Minibinder substitutions against a DUF2383 domain-containing protein

The target is a DUF2383 domain-containing protein from Sandaracinus amylolyticus.

Target sequence: METNAVIALLRDLVHLDVDAIHAYDQAIKNIDVEPVRAELERFKGDHERHVTELTTAILDLGGTAPVIRRDLKGLFIEGMTALRAAMGTEQSLRAMQTNEKLTNKEYDKAAKMALPARVDELVRRNYDDERRHLEYIEDAIARRVWEQVRHA

Starting binder sequence: NLERELRAVERIFERLEKEFEEDNESGDRHGKYFFRFILALFEQAIDALRREERRRKRRRRRRRRR

A model of the two together, with the target as the first chain:
Amino acid sequence: METNAVIALLRDLVHLDVDAIHAYDQAIKNIDVEPVRAELERFKGDHERHVTELTTAILDLGGTAPVIRRDLKGLFIEGMTALRAAMGTEQSLRAMQTNEKLTNKEYDKAAKMALPARVDELVRRNYDDERRHLEYIEDAIARRVWEQVRHA
Amino acid sequence: NLERELRAVERIFERLEKEFEEDNESGDRHGKYFFRFILALFEQAIDALRREERRRKRRRRRRRRR
Repeated sequence: METNAVIALLRDLVHLDVDAIHAYDQAIKNIDVEPVRAELERFKGDHERHVTELTTAILDLGGTAPVIRRDLKGLFIEGMTALRAAMGTEQSLRAMQTNEKLTNKEYDKAAKMALPARVDELVRRNYDDERRHLEYIEDAIARRVWEQVRHA
Repeated sequence: NLERELRAVERIFERLEKEFEEDNESGDRHGKYFFRFILALFEQAIDALRREERRRKRRRRRRRRR
């Protein structure tokens, strides 16, 4: 691939990971099952690392750092006030499943492109993280972790 | 009531869609996946509210038959 096409792909992935950070922030606020919250915090950390790594790769290729827009928290908070009682661990996990399916789809597309070796290694390593995130979320849903007894 | 809450959610969806349409016209993909997450989350909340309304209706019908 030409260098400018690689830079454009990496910029798209940065935006994907930034959006995932915001999604995890909102999901974590709605989750009341502590082991699940803790794991999603770690997944959020993975996405933060991806943003740093991808941005560094863009700069190394001679591109510019992506512009990160402010989020739309104000409108989201108004909607959350109306739905507070209906928002919880189940709803957050199912929404994150939808989000992580999209993330996996985008990383799968990137991993299939003819990329320079360093970029290909980075993309594949980040894709492995995204696959692990989706697998955990799907398992947590299948096990219905929001219905389990809290302790012995 | 539940119908009022559902209409409020629909209004929020419309406002969020309008905000993301304005962002997309700038030619960058800012917030696209976060907007999809918000939609998915609200859909799950709506489904939970609809399940609760069906439970209430079943309880009312059982009381009237007694």

All structures and binding changes described here are computed predictions, and none has been confirmed by measurement.

Candidate 1. Y33L, F37V and I38Y alter the binder's second helix, where Tyr33 touches target Leu16, Asp19, Leu102 and Glu106, Phe37 touches target Ala23, Ala95, Met96 and Asn99, and Ile38 touches target Phe76. The variant is predicted to behave as a compromised binder relative to the starting design, which remains the current lead. It has no reliable placement on the target. Losing two rings while adding one elsewhere may spoil the fit, but no single substitution can be blamed.

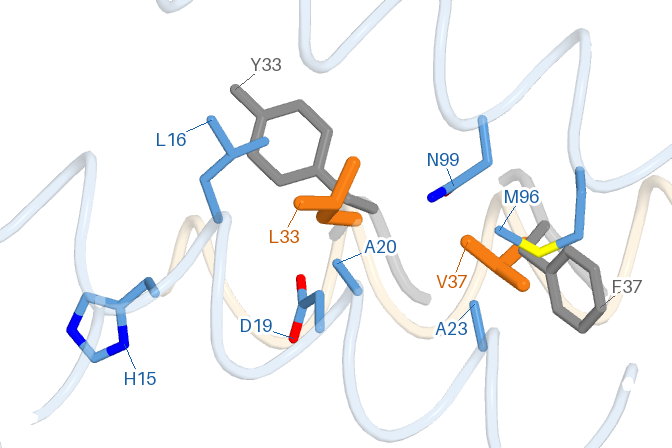
Y33L and F37V laid onto the earlier design's pose near target Leu16, Asp19 and Met96, with old side chains gray, new ones orange and target residues blue. The close-ups each come from a single predicted structure, whose polar contacts are dashed; a bond that most other predictions lack is treated as absent in the text.

Candidate 2. F37Y adds a hydroxyl to the binder ring that lies against target Ala23, Ala95, Met96 and Asn99. Predicted affinity after F37Y: essentially unchanged, so the lead stays. Tyrosine keeps the same partners, suggesting that the ring does the packing and the hydroxyl is merely tolerated.

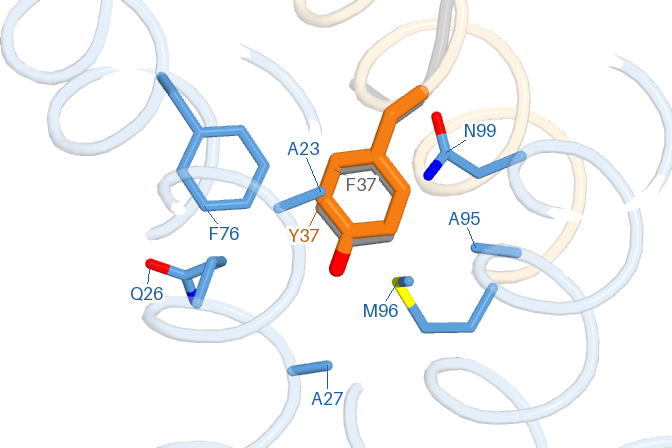
F37Y among target Ala23, Ala95, Met96 and Asn99.

Candidate 3. A48I enlarges a second-helix alanine that rests on target Gln91. Introducing A48I is expected to lower binding, and it is not kept. The complex cannot be modelled with confidence, possibly because a branched side chain needs more room than this site offers.

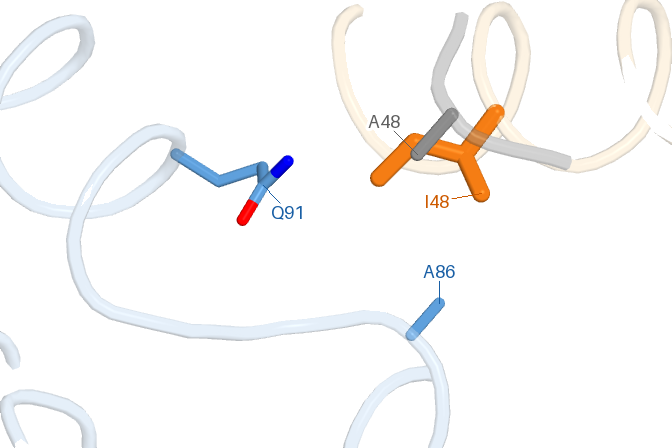
A48I beside target Ala86 and Gln91.

Candidate 4. H30N changes the loop between the binder's helices, where His30 touches target His15, Val67 and Arg69 and hydrogen-bonds to the Val67 backbone. Variant H30N is predicted to be a greatly improved binder and becomes the current lead. Asn30 keeps the hydrogen bond and gives up the packing. Elsewhere, binder Ala45 gains target Ala86, while binder Ile12, Phe34 and Leu41 each lose a partner. Removing the rigid ring may let the binder settle better, though the contacts do not explain so large a gain.

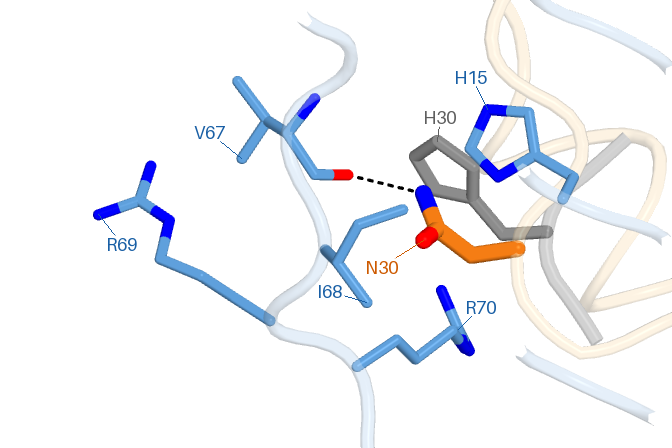
H30N near target His15, Val67 and Arg69.

Candidate 5. D28V replaces a binder loop aspartate that only grazes target Arg11, His15 and Val67. Predicted affinity after D28V: sharply reduced, and the lead stands. No dependable pose emerges. Such light contacts hardly account for the loss; aspartate may support the loop's shape or complement the nearby arginine's charge, neither of which valine would do well.

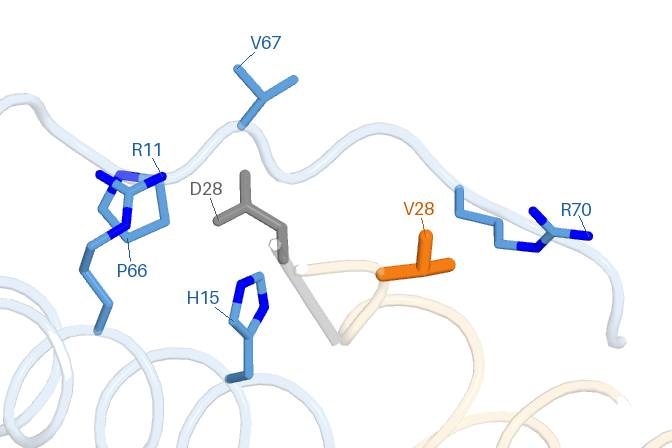
D28V laid onto the earlier design's pose near target Arg11, His15 and Val67.

Candidate 6. F13L, Q44T and A45L come together. Binder Phe13, in the first helix, has no consistent target partner, Gln44 lies against target Gln91 and Arg94, and Ala45 against target Ala86. Introducing the set is expected to lower binding severely, so it is dropped. The binder's placement becomes uncertain. Crowding at position 45 is plausible, but so is a disturbance of the binder's own helices by the other two changes.

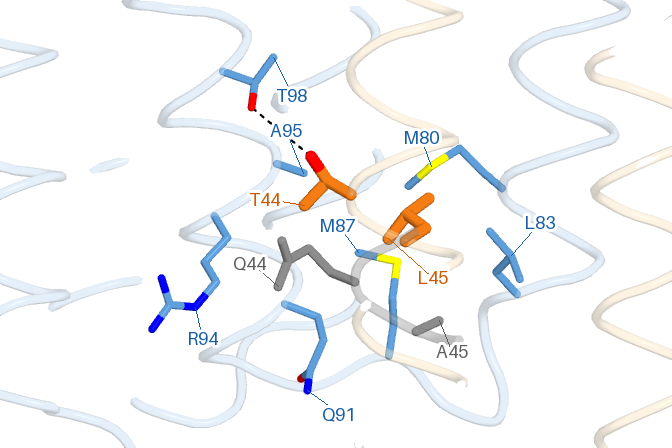
A45L and Q44T near target Leu83, Met87, Gln91 and Arg94.

Candidate 7. I12L moves the branch point of a first-helix side chain that just brushes target Met80. Variant I12L is predicted to behave as an improved binder and takes over as lead. Leu12 packs against target Ile77, although binder Asp23 loses a salt bridge to target Arg70. Leucine suits a helix better than isoleucine does, and its shape probably reaches this hydrophobic stretch of the target more easily.

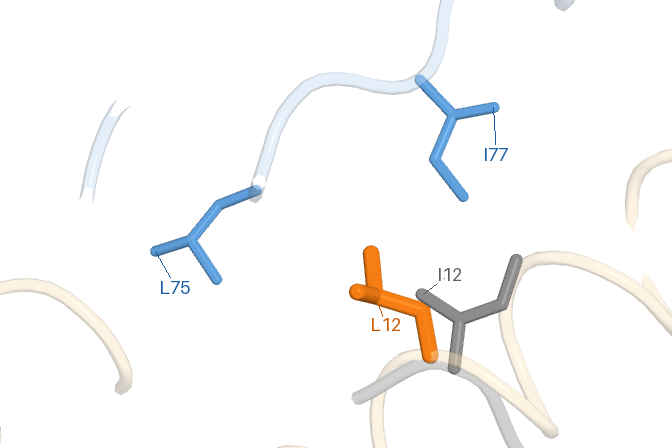
I12L near target Leu75 and Ile77, with the old binder laid onto the new pose.

Candidate 8. V9A, G31N and F34Y span both helices and the loop. Binder Val9 touches target Met80, and Gly31 and Phe34 hydrogen-bond through their backbones to target Asp19. Phe34 also packs against target Asp19, His22, Ala23, Leu72 and Leu75. Predicted affinity after these substitutions: improved, and all three enter the current lead. Ala9 now touches target Leu83, and Asn31 bonds to the backbone of target Arg69. Tyr34 trades the leucine contacts for a hydrogen bond to target Arg70. Binder Asp23 pairs with target Lys73, while binder Glu5 leaves target Met80, Thr81 and Ala82. The new polar links and an apparent shift of the first helix may both help, but the credit cannot be divided.

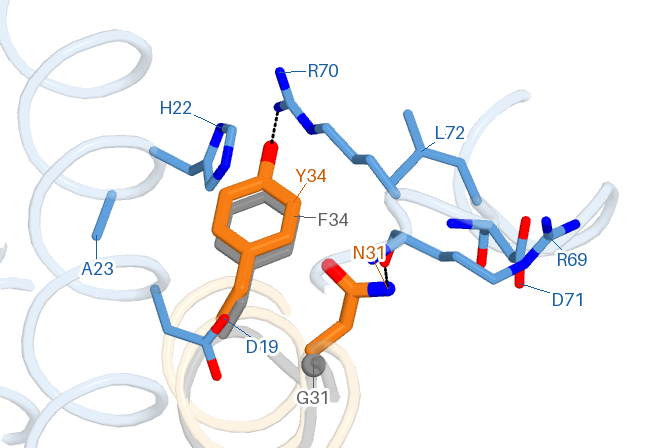
F34Y and G31N near target Asp19, His22, Arg69 and Arg70.

Candidate 9. A45T adds a hydroxyl and a methyl group where the binder's second helix meets target Leu83 and Ala86. Introducing A45T is expected to lower binding, and alanine stays. Thr45 also reaches target Met87, but binder Ile46 loses target Leu83 and binder Tyr34 loses its bond to target Arg70. Extra bulk probably holds the helix off this nonpolar patch, which would also fit the result with leucine in candidate 6.

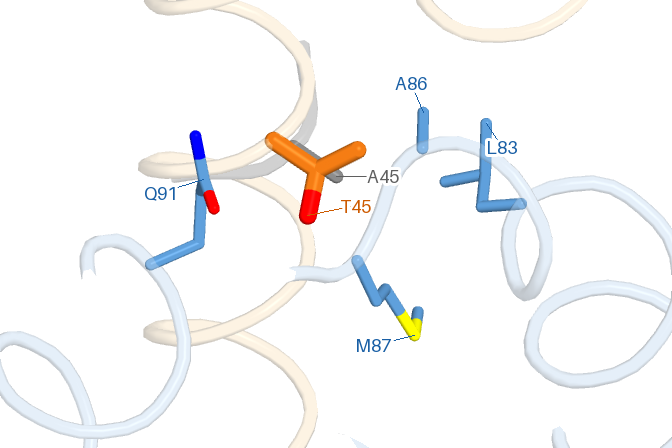
A45T against target Leu83, Ala86 and Met87.

Candidate 10. A8K puts a positive charge at a first-helix position with no regular target contact. Variant A8K is predicted to be equivalent to the current lead and is not adopted. Lysine finds no steady partner either, so the position probably lies outside the interface.

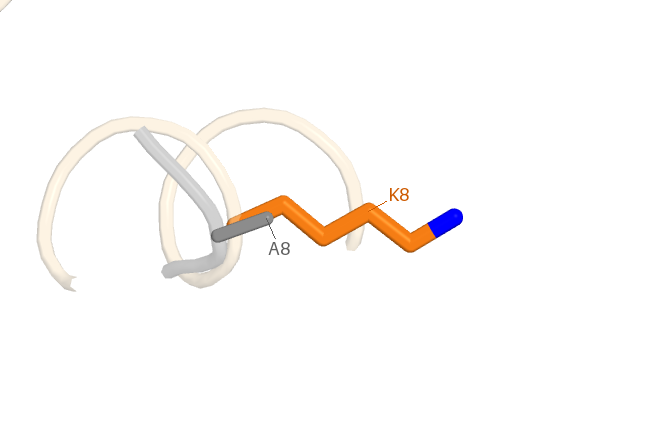
A8K, with no target residue close enough to be drawn.

Candidate 11. Q44E turns the binder amide lying against target Gln91 and Arg94 into an acid. Predicted affinity after Q44E: about the same, leaving the lead in place. Glu44 keeps both partners but forms no salt bridge with the arginine, so shape seems to matter more than charge here. Binder Tyr34 loses its bond to target Arg70 without evident cost.

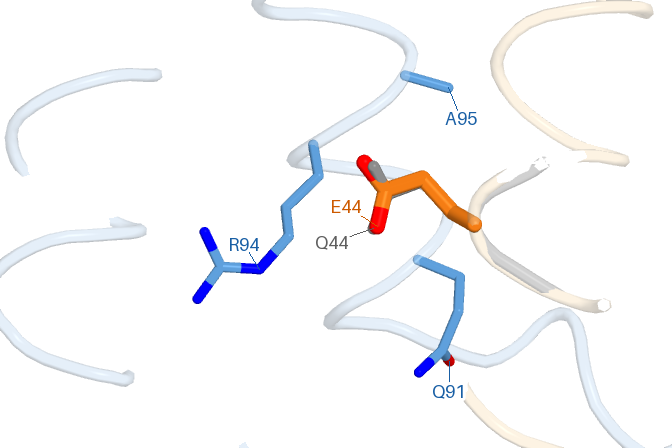
Q44E beside target Gln91, Arg94 and Ala95.

Candidate 12. L16V and R29K accompany Q44E. Binder Leu16 touches target Leu75 and Phe76, loop residue Arg29 touches target His15 and forms a salt bridge with target Asp12, and Gln44 meets target Gln91 and Arg94. Introducing the three is expected to leave binding intact, and the lead is unchanged. Lys29 preserves the salt bridge and Glu44 its packing, suggesting that either positive side chain serves at 29. Val16 loses steady contact, perhaps offset by binder Glu5 returning to target Met80, Thr81 and Ala82.

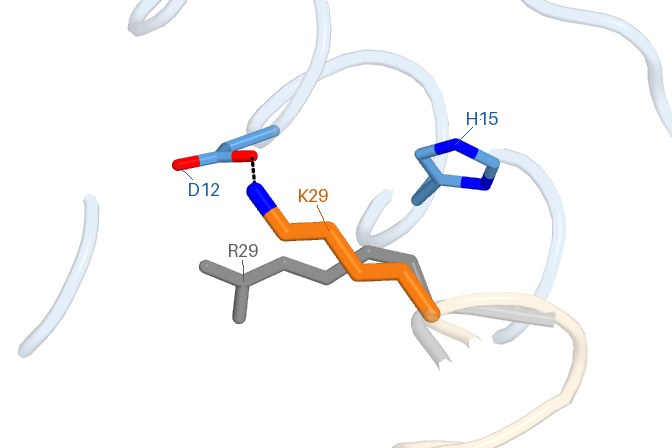
R29K beside target Asp12 and His15.

Candidate 13. N30L, F35W and F42L are combined. Binder Asn30 packs against target Arg69 and bonds to its backbone, Phe35 touches target Lys73, and Phe42 covers target Gly79, Met80, Leu83 and Met87. The variant is predicted to match the current lead and is not retained. Leu30 packs against target His15 and Arg69 without the hydrogen bond, Trp35 only skims target Lys73, and Leu42 keeps target Leu83 and Met87. The bond at position 30 thus appears dispensable, unless other changes compensate.

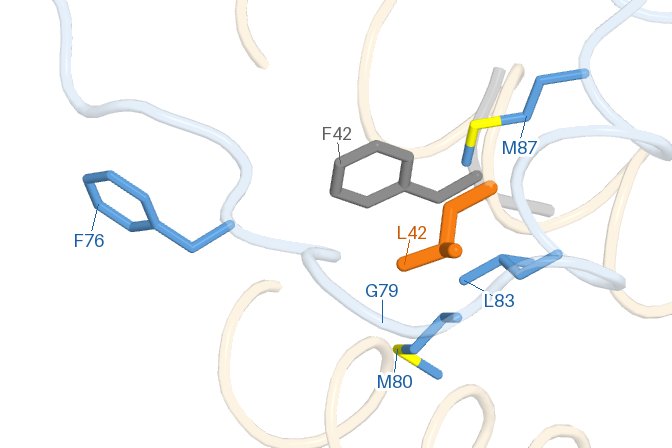
F42L near target Gly79, Met80, Leu83 and Met87.

Candidate 14. L41V shortens a second-helix side chain seated among target Met87, Gln91 and Ala95. Predicted affinity after L41V: reduced, so leucine stays. Val41 touches target Met80 and Met87 but no longer Gln91 or Ala95, and neighbouring binder Phe42 loses both methionines. Leucine's reach probably fills this site and keeps the helix aligned.

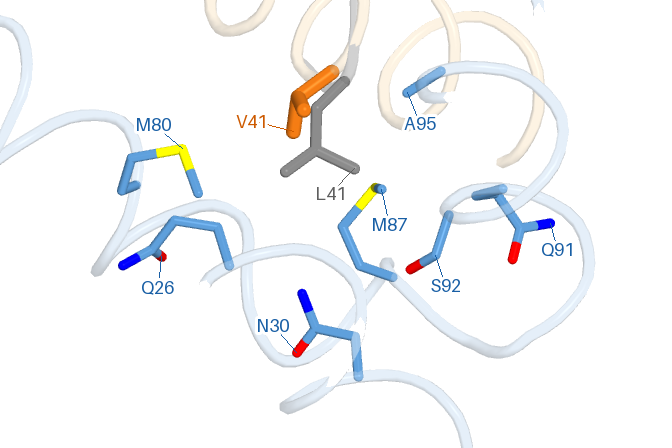
L41V among target Met80, Met87, Gln91 and Ala95.

Candidate 15. L16V, now alone, trims the binder side chain that meets target Leu75 and Phe76. Introducing L16V is expected to leave binding much as it is, and the lead holds. Val16 retains only target Leu75, while binder Ile38 picks up target Met80. As in candidate 12, the interface seems able to adjust to less packing here.

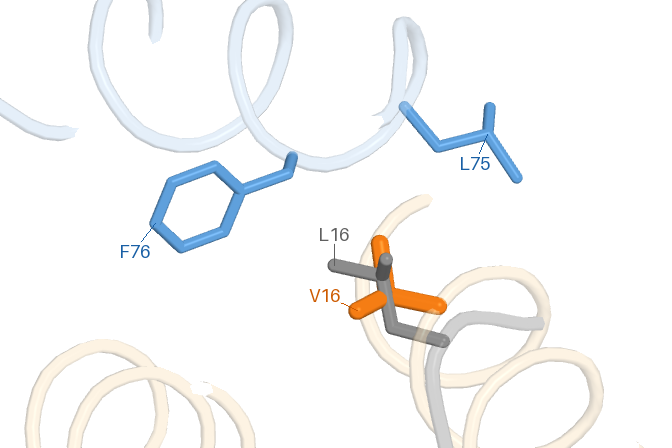
L16V beside target Leu75 and Phe76.

Candidate 16. R15E reverses the charge of a first-helix residue lying against target Leu75. Variant R15E is predicted to bind about as well as the current lead, which it does not replace. Glu15 makes only glancing contact with that leucine. Arginine has no salt bridge to the target in the lead, which may explain the indifference to charge.

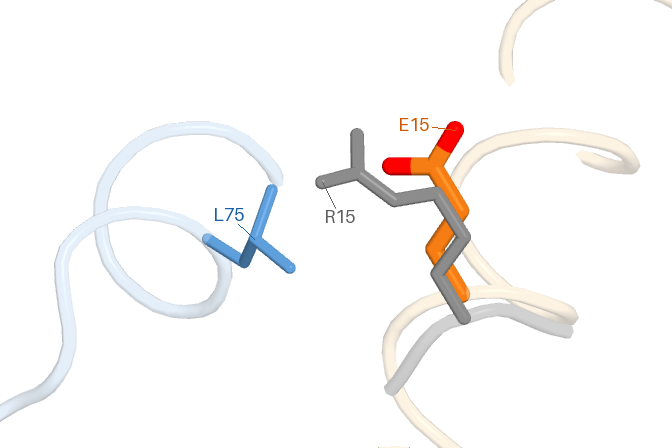
R15E beside target Leu75.

Candidate 17. F42I removes the binder ring that covers target Gly79, Met80, Leu83 and Met87. Predicted affinity after F42I: roughly unchanged, and Phe42 is kept. Ile42 touches target Leu75 instead, and binder Glu5 again meets target Met80, Thr81 and Ala82. Together with candidate 13, this suggests that the binder can rearrange around a smaller hydrophobic residue here.

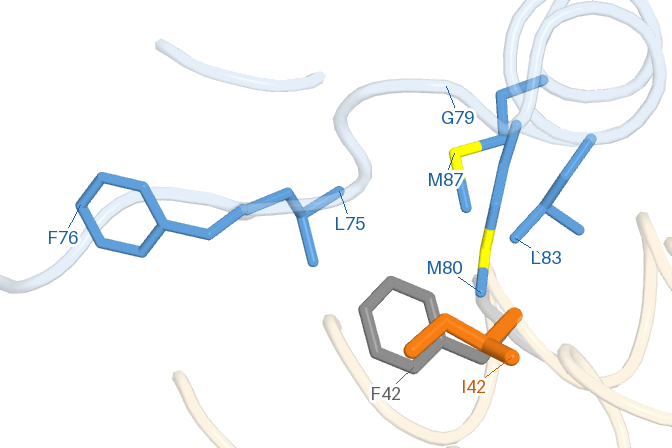
F42I near target Leu75, Gly79, Met80, Leu83 and Met87.

Candidate 18. L12W, L16V and A48Q change binder residues that touch, respectively, target Leu75 and Glu78, target Leu75 and Phe76, and target Gln91. Introducing them is expected to lower binding, and none is carried forward. Trp12 touches target Ile77 and bonds to the backbone of target Gly74, Val16 has no lasting contact, and Gln48 moves to target Ala86. The salt bridges from binder Asp23 and Arg29 to target Lys73 and Asp12 disappear. Since L16V alone is neutral, added bulk at 12, 48 or both is the likelier cause.

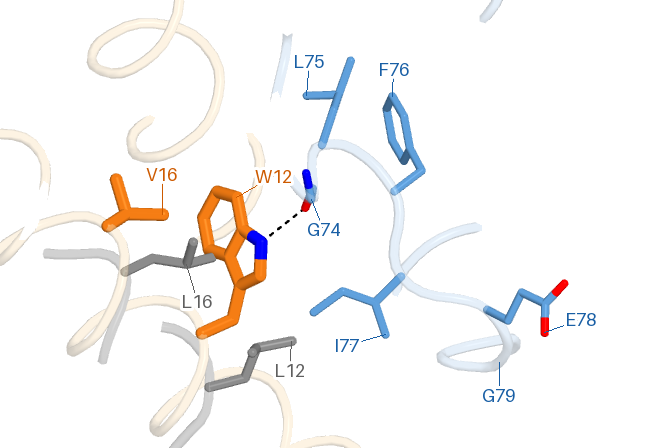
L12W and L16V near target Gly74, Leu75, Phe76 and Ile77.

Candidate 19. F35L replaces the second-helix ring that leans on target Lys73. Variant F35L is predicted to behave as the current lead's equal and is not adopted. Leu35 has no stable target contact, and binder Glu5 once more reaches target Met80, Thr81 and Ala82. As with tryptophan in candidate 13, weakening the contact with the lysine seems to cost little.

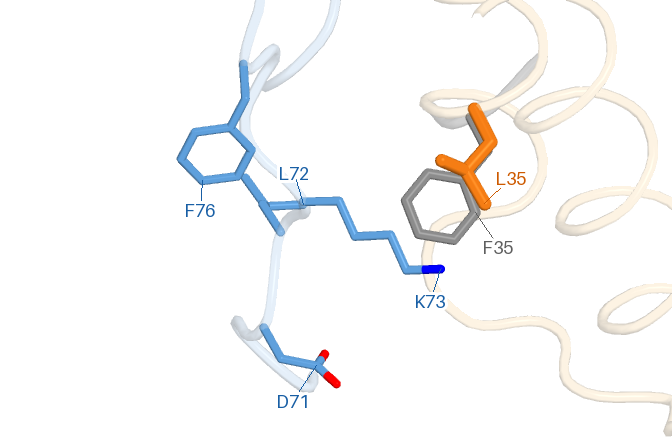
F35L near target Leu72, Lys73 and Phe76.

The best design overall is candidate 8, which carries V9A, I12L, H30N, G31N and F34Y. It has a confidently modelled interface and is predicted to bind far better than the starting design.

Final binder sequence: NLERELRAAERLFERLEKEFEEDNESGDRNNKYYFRFILALFEQAIDALRREERRRKRRRRRRRRR

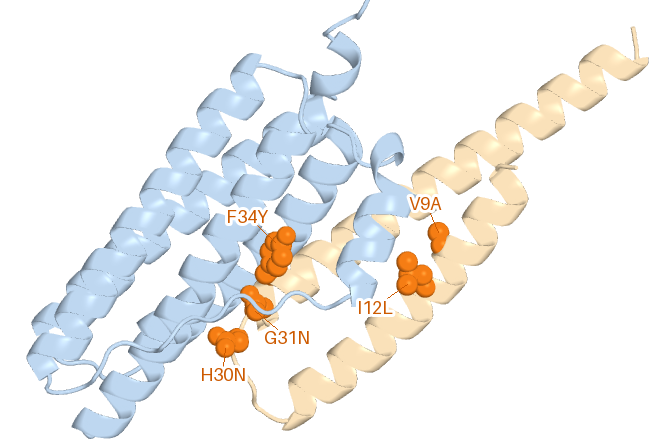
The final complex, with the target pale blue, the binder pale orange and side chains that differ from the start as orange spheres.

Against this target, the predictions favor a binder whose second helix carries most of the interface. The backbone of binder residues 32 to 34 hydrogen-bonds to target Asp19, flanked by tyrosines at 33 and 34. An aromatic ring at binder position 37, either phenylalanine or tyrosine, lies between target Ala23 and Met96. Position 41 does better with leucine than valine against target Met87, Gln91 and Ala95, whereas 42 accepts several hydrophobic shapes. Alanine is favored at 45 and 48, close to target Leu83, Ala86 and Gln91.

In the binder's loop, the predictions favor keeping Asp28 and strongly prefer asparagine to histidine at 30, where leucine is tolerated in combination. Either arginine or lysine at 29 pairs with target Asp12. In the first helix, leucine is the preferred residue at 12, near target Leu75 and Glu78. Ala9, Asn31 and Tyr34 are supported only as a set. Binder positions 8, 15, 16, 35 and 44 allow some variation without predicted gain.

The changes to avoid are added bulk at 45 or 48, valine at 28 or 41, and removing the rings at 33 and 37 while enlarging 38.